The starting design is an 82-residue helical minibinder that lays its first helix across a bacterial GIY-YIG domain-containing protein, with its third helix lending support. All structures and binding effects described here are computed predictions, not experimental measurements.

Target sequence: MYGKNYYVYIMSNNHCTVFYIGITNNLDRRSLEHIHKLHKNSFTAKYNIEKLLYYETYDNPDDAIRREKQLKKWGRSKKLMLIKKENPEMRNLLEE

Starting binder sequence: NEEEEAEEELENAFDDIAQRFIDLMKEFDENGSVSVEEVEELLADTEEVVKNPKSSSPLRTELIRKVFKHVKEFLAEVRAAQ

The two are predicted to dock like this:
Amino acid sequence: MYGKNYYVYIMSNNHCTVFYIGITNNLDRRSLEHIHKLHKNSFTAKYNIEKLLYYETYDNPDDAIRREKQLKKWGRSKKLMLIKKENPEMRNLLEE
Amino acid sequence: NEEEEAEEELENAFDDIAQRFIDLMKEFDENGSVSVEEVEELLADTEEVVKNPKSSSPLRTELIRKVFKHVKEFLAEVRAAQ
Repeated sequence: MYGKNYYVYIMSNNHCTVFYIGITNNLDRRSLEHIHKLHKNSFTAKYNIEKLLYYETYDNPDDAIRREKQLKKWGRSKKLMLIKKENPEMRNLLEE
Repeated sequence: NEEEEAEEELENAFDDIAQRFIDLMKEFDENGSVSVEEVEELLADTEEVVKNPKSSSPLRTELIRKVFKHVKEFLAEVRAAQ
């Protein structure tokens, strides 16, 4: 299990009007597209939640799970403050 | 002001509903089943937001009505599978 990382991430649609918080061990575009398009009528597929706005890295999955639960409890304004601290222009981090 | 507070409250409610819906759909896809009660609770919470639109935001109102329709369809799918 050497070198395995866990990521807590915040994604959105292009206009940043819908947010989703998730956890993964792989942040590349193909892996995120797979996770978010599993169900044919999935909300993420219908609303094009494809923009990666923010992520945090953990080497311990329990720490990542605790953080994910914490972020899910936050209101939108608090999530926006967190995102803008590192990504003030709300750029898609998958497109660097 | 009251309009800004109502808009924020609607946004927070929508974000909560969207998050729960996505998580339940992922669980269903992964396991072939999901708690019917949790989907029923989601539907009830979504219906309450649709019936009590505290904000004049047309975009949010349209989105939550679409989500309500999709949660109903999902519940039917979940019940049929279980």

Near the beginning of helix 1, the binder's E11, N12 and D15 gather around target R76. In the middle, binder Q19 hydrogen-bonds to the backbone of target I21, on a strand, while binder D23 engages target Y20 and K72. The binder's F14, A18, F21, I22 and M25, joined by V67 from helix 3, surround F43 on a target loop.

## Candidate 1: E8L

True or false: E8L is predicted to cost the binder some of its binding.

Result: False; predicted binding is retained. E8, early in helix 1, only grazes target S77, and leucine finds no lasting partner. There appears to be little to lose at this edge of the interface. The running best stays as it is.

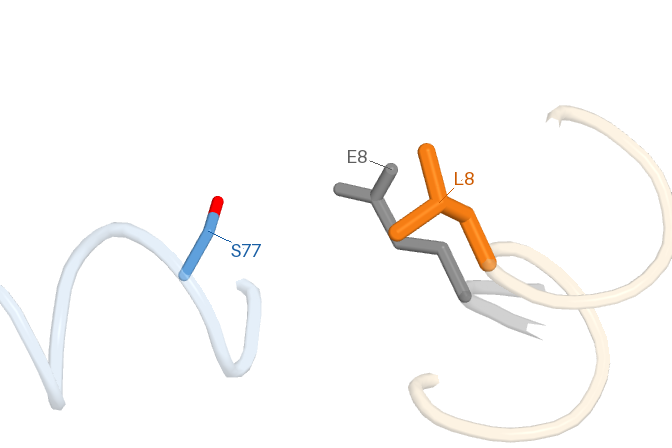
E8L beside target S77, with the old side chain in gray, the new one in orange and the target in blue. Only one of the repeated predictions is pictured each time, with dashes for its possible hydrogen bonds; the text follows the consensus of the predictions, so the two can differ.

## Candidate 2: D15Y+E77Y

Would D15Y+E77Y be a gain or a loss for predicted binding?

Result: A large loss. In the running best, D15 on helix 1 forms a salt bridge with target R76, and E77 on helix 3 hydrogen-bonds to target H39. With both tyrosines, the binder cannot be placed reliably. Lost charge or added bulk could be responsible, at either position, and the pair is dropped.

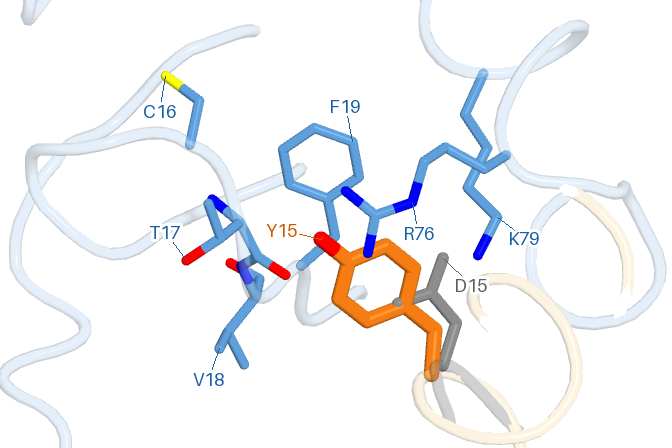
D15Y laid onto the earlier design's pose, near target T17, F19, R76 and K79.

## Candidate 3: F21H

Should we expect F21H to leave binding intact, or change it?

Result: Change it, for the better, in the prediction. F21, midway along helix 1, rests against target F43, whereas histidine just brushes target Y47. Its neighbours adjust: binder A18 trades target F43 for Y47, and binder I22 also reaches that tyrosine. Binder M25 and D29 let go of target S42 and L38, respectively.

Since the histidine itself touches so little, the benefit may come from letting the helix settle against target Y47. F21H is carried forward.

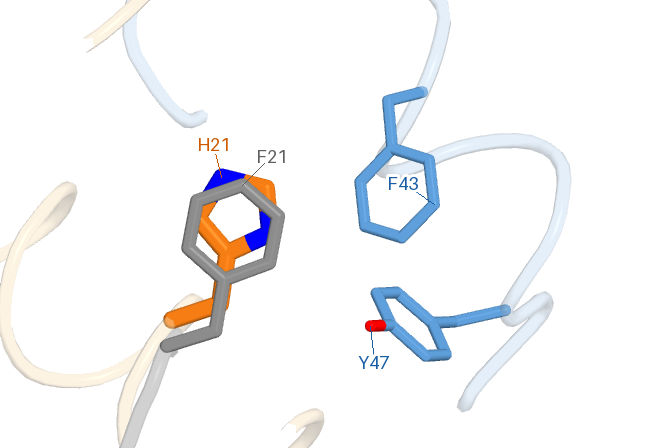
F21H with target F43 and Y47.

## Candidate 4: Q19A

Is the Q19A version predicted to be a better binder than the running best?

Result: No, a far poorer one. Q19 lies against target Y20, I21 and K72 and hydrogen-bonds to the backbone of that isoleucine. Alanine has neither the reach nor the amide for this, and no dependable bound arrangement emerges. As the only replacement, it points to Q19 as an anchor. The glutamine stays.

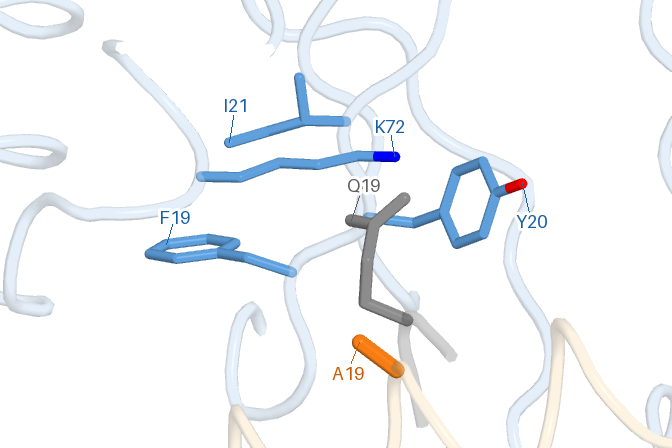
Q19A with target F19, Y20, I21 and K72.

## Candidate 5: A18V+Q19V

Up, down or flat: where does A18V+Q19V send predicted binding?

Result: Down, sharply. Beforehand, A18 sits against target Y47 and Q19 holds the target strand; afterwards, the binder's position is uncertain. Valine cannot supply glutamine's side-chain hydrogen bond, and its branched shape is less suited to a helix. Losing Q19 could suffice, so this says little about A18V alone. Neither is kept.

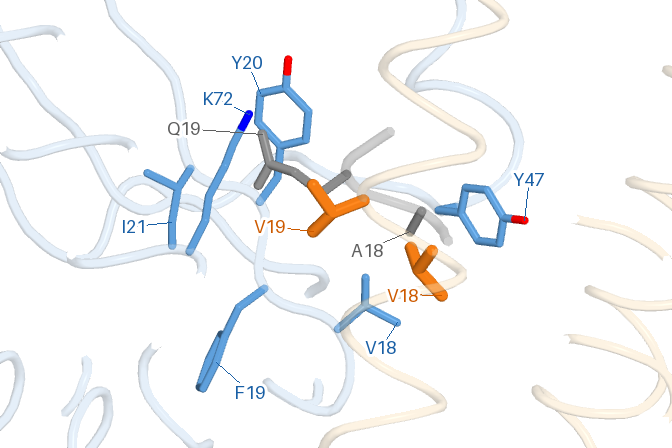
A18V+Q19V with target Y20, I21, Y47 and K72.

## Candidate 6: D29E+R60Y

True or false: D29E+R60Y is expected to weaken binding.

Result: False; predicted binding improves greatly. D29, late in helix 1, has no stable partner in the running best, while the longer glutamate reaches target L38 and H39. On helix 3, R60 merely skims target T17. Tyrosine hydrogen-bonds to that residue's backbone, and both leans on and hydrogen-bonds to target R76. Binder D15 also settles against target R76 and gains a salt bridge with target K79.

Removing a positive charge beside this basic patch plausibly helps, though the credit cannot be divided between the replacements. Both join the running best.

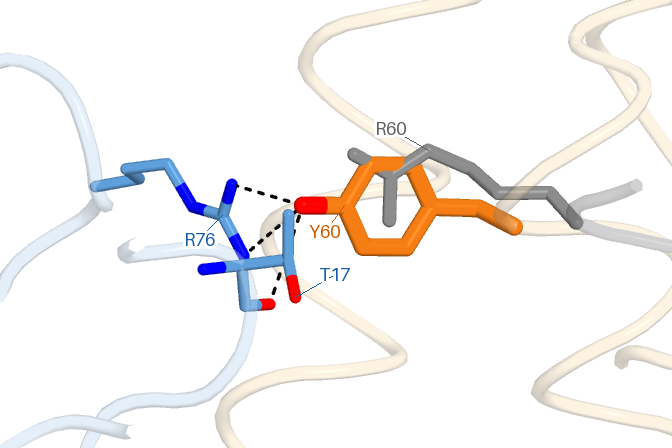
R60Y with target T17 and R76, the old binder laid onto the new pose.

## Candidate 7: D23W+V67I

Is D23W+V67I a gain or a loss for modelled binding?

Result: A loss, and a large one. D23 hydrogen-bonds to target Y20 and pairs with the charge of target K72, while V67 touches target F43. The candidate has no convincing fit. Exchanging a small acid for a bulky, neutral ring seems the likelier cause, but V67I is not tested separately. Both are left behind.

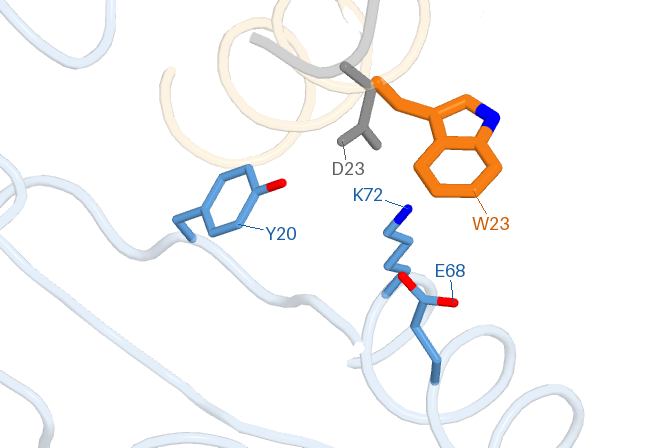
D23W with target Y20, E68 and K72.

## Candidate 8: A18R+H21W

Does A18R+H21W leave predicted binding intact, or change it?

Result: It changes it, much for the worse. In the running best, A18 lies against target Y47, and H21 now hydrogen-bonds to that tyrosine while touching target F43. The larger pair yields no trustworthy complex. The two positions are about one helical turn apart, so crowding is a reasonable guess. The running best is unchanged.

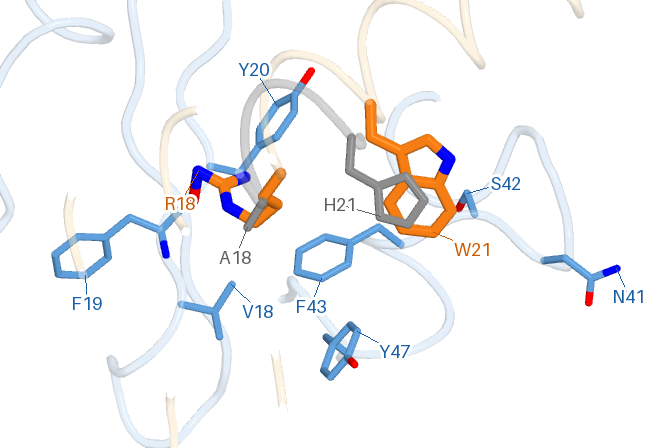
A18R+H21W with target V18, Y20, F43 and Y47.

## Candidate 9: N12D+Q19M

Is N12D+Q19M expected to bind better than the running best?

Result: No, its predicted binding is far poorer. Aspartate at position 12 keeps the hydrogen bond to the backbone of target R76, though it no longer touches target G75. Methionine at 19 still meets target Y20, I21 and K72, but loses glutamine's hydrogen bond to the strand. This suggests that filling the space is not enough, although N12D may share the blame. Neither is adopted.

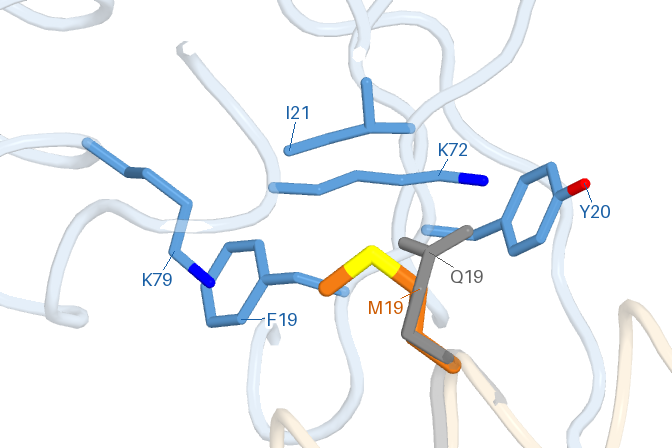
Q19M with target Y20, I21, K72 and K79.

## Candidate 10: D15Q

Up, down or flat: how does D15Q affect computed binding?

Result: Flat. Glutamine gives up the salt bridges to target R76 and K79, but stays against the arginine and hydrogen-bonds to the backbone of target T17 and F19. Elsewhere, binder M25 gains target Y47, while binder D23, E29 and Y60 lose some packing. The new hydrogen bonds may offset the lost charge pairing. The running best keeps D15.

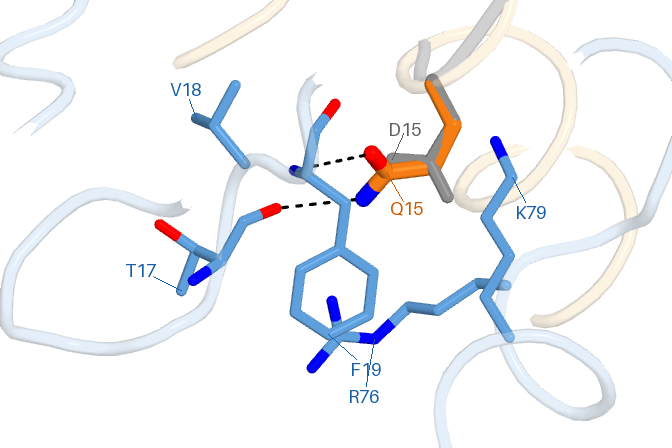
D15Q with target T17, F19, R76 and K79.

## Candidate 11: L59V

True or false: L59V would cost some predicted binding.

Result: False; it stays about level. Leucine and valine alike make only glancing contact with target T17 from helix 3. Binder Y60 gains packing against that threonine, and binder M25 loses target T44. Position 59 seems peripheral enough to accept a shorter side chain, but L59V is not carried forward.

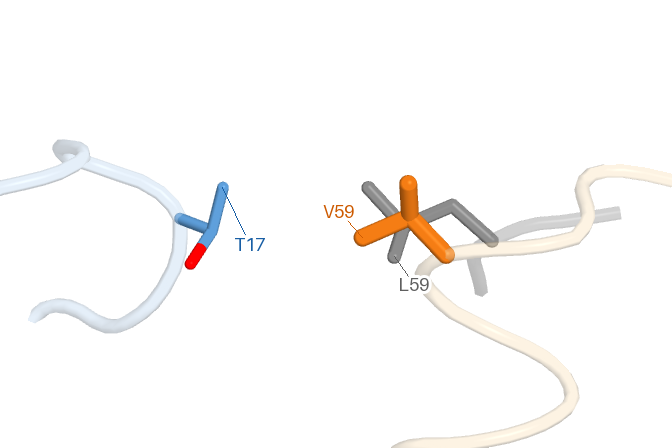
L59V beside target T17.

## Candidate 12: Q19H+M25F

Would Q19H+M25F bring a predicted gain or loss in binding?

Result: A heavy loss. Q19 normally grips the target strand, and M25 rests on target F43 and T44. With rings at both positions, no clear binding mode is found. Histidine can form hydrogen bonds, but may lack the reach and geometry of glutamine here; the rigid phenylalanine could also contribute. The pair is set aside.

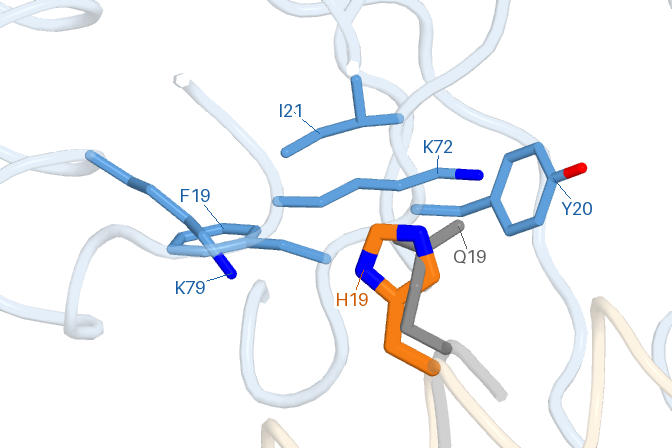
Q19H with target F19, Y20, I21 and K72.

## Candidate 13: E11N+H21F

Should we expect binding to stay intact with E11N+H21F, or to change?

Result: To change, with a large predicted decline. Position 11 touches target R76 either way. Restoring phenylalanine at 21 keeps contact with target F43 but removes the hydrogen bond to target Y47. Binder A18 and I22 switch from target Y47 to F43, and binder M25 from target T44 to S42.

This largely reverses the rearrangement seen with F21H, supporting a role for the histidine, though E11N cannot be cleared. The running best stands.

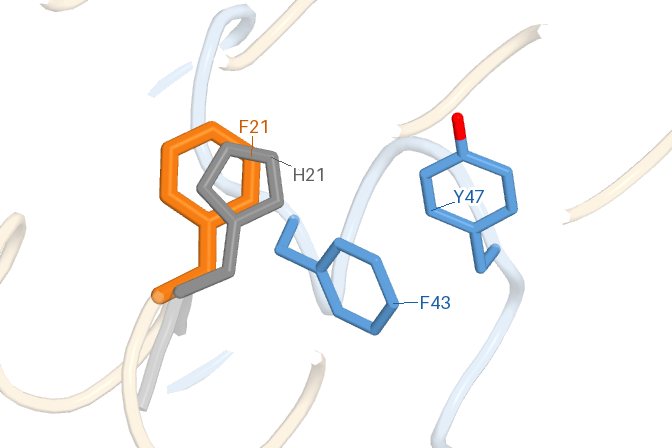
H21F with target F43 and Y47.

## Candidate 14: D15W+E29Y

Does D15W+E29Y make a better predicted binder than the running best?

Result: No, a much poorer one. It removes the acid that pairs with target R76 and K79, along with the glutamate beside target L38 and H39, and leaves the binder's placement unresolved. Since neutral D15Q is tolerated, bulk is a likelier problem at 15 than lost charge. E29Y may matter too, and neither is retained.

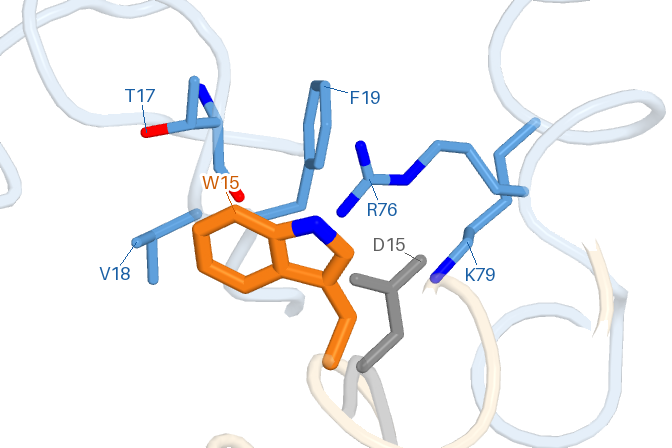
D15W laid onto the earlier design's pose, near target T17, F19, R76 and K79.

## Candidate 15: N12W+H21L

Up, down or flat: what does N12W+H21L do to modelled binding?

Result: Far down. N12 touches target G75 and hydrogen-bonds to the backbone of target R76; tryptophan bonds to the backbone of target K73 instead, and the binder shifts. Leucine at 21 still meets target F43 but cannot hydrogen-bond to target Y47. Binder A18 and I22 lose that tyrosine too, and binder D15 loses its packing against target R76. Either replacement could drive the disruption, and both are dropped.

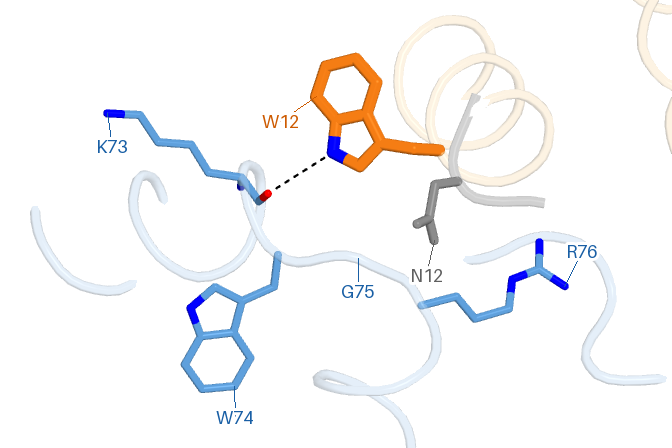
N12W with target K73, W74, G75 and R76.

## Candidate 16: I22M+H70M

True or false: I22M+H70M is predicted to give up some binding.

Result: False; it gains predicted binding. Methionine at 22 keeps isoleucine's contacts with target Y20, T44 and Y47 and adds target F43. On helix 3, position 70 moves from target F43 to target K46 and Y47. Binder K26 now meets target F43, while binder E29 leaves target H39 to touch target S42 and hydrogen-bond to the backbone of target F43. Binder D23 and M25 lose some packing.

Flexible, nonpolar side chains may follow this surface more closely, although neither replacement is isolated. Both are carried forward.

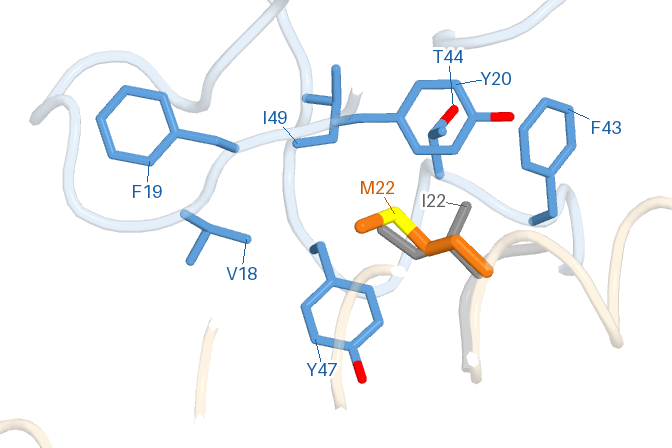
I22M with target Y20, F43, T44 and Y47.

## What the target favors

The best design overall is F21H+I22M+D29E+R60Y+H70M, which has a confidently modelled interface and is predicted to bind far better than the start.

Final binder sequence: NEEEEAEEELENAFDDIAQRHMDLMKEFEENGSVSVEEVEELLADTEEVVKNPKSSSPLYTELIRKVFKMVKEFLAEVRAAQ

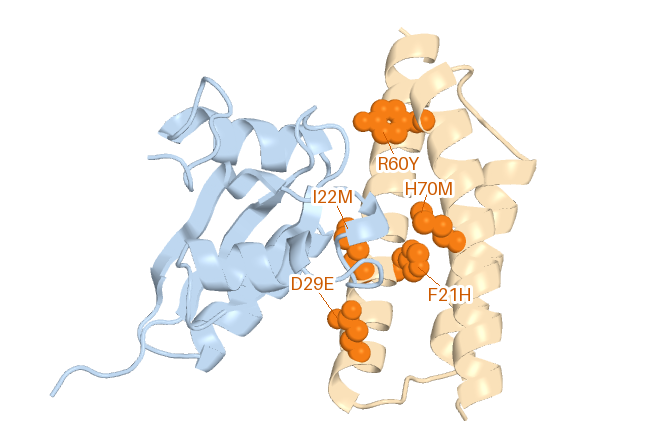
The whole final complex, with the target in pale blue, the binder in pale orange and the side chains that differ from the start as orange spheres.

The predictions most clearly favor glutamine at binder position 19, hydrogen-bonded to the backbone of target I21. Every candidate that replaces it fares far worse, although only alanine is tested alone. Beside it, binder D23 provides a small acidic partner for target Y20 and K72.

Around target F43 and Y47, they favor histidine over phenylalanine at binder position 21, apparently because it helps the helix engage the tyrosine. The preferred combination surrounds it with a small A18, flexible methionines at 22, 25 and 70, and a glutamate at 29 long enough to reach the target loop. The evidence for those neighbours comes from paired replacements.

Near target R76 and K79, the favored binder offers hydrogen-bonding side chains without positive charge: asparagine at 12, aspartate or glutamine at 15, and tyrosine at 60. Peripheral positions 8 and 59 tolerate the replacements tried. The predictions argue against losing the hydrogen bonds of Q19 and H21 and, less certainly, against putting bulky side chains at binder positions 12, 15, 18 and 23.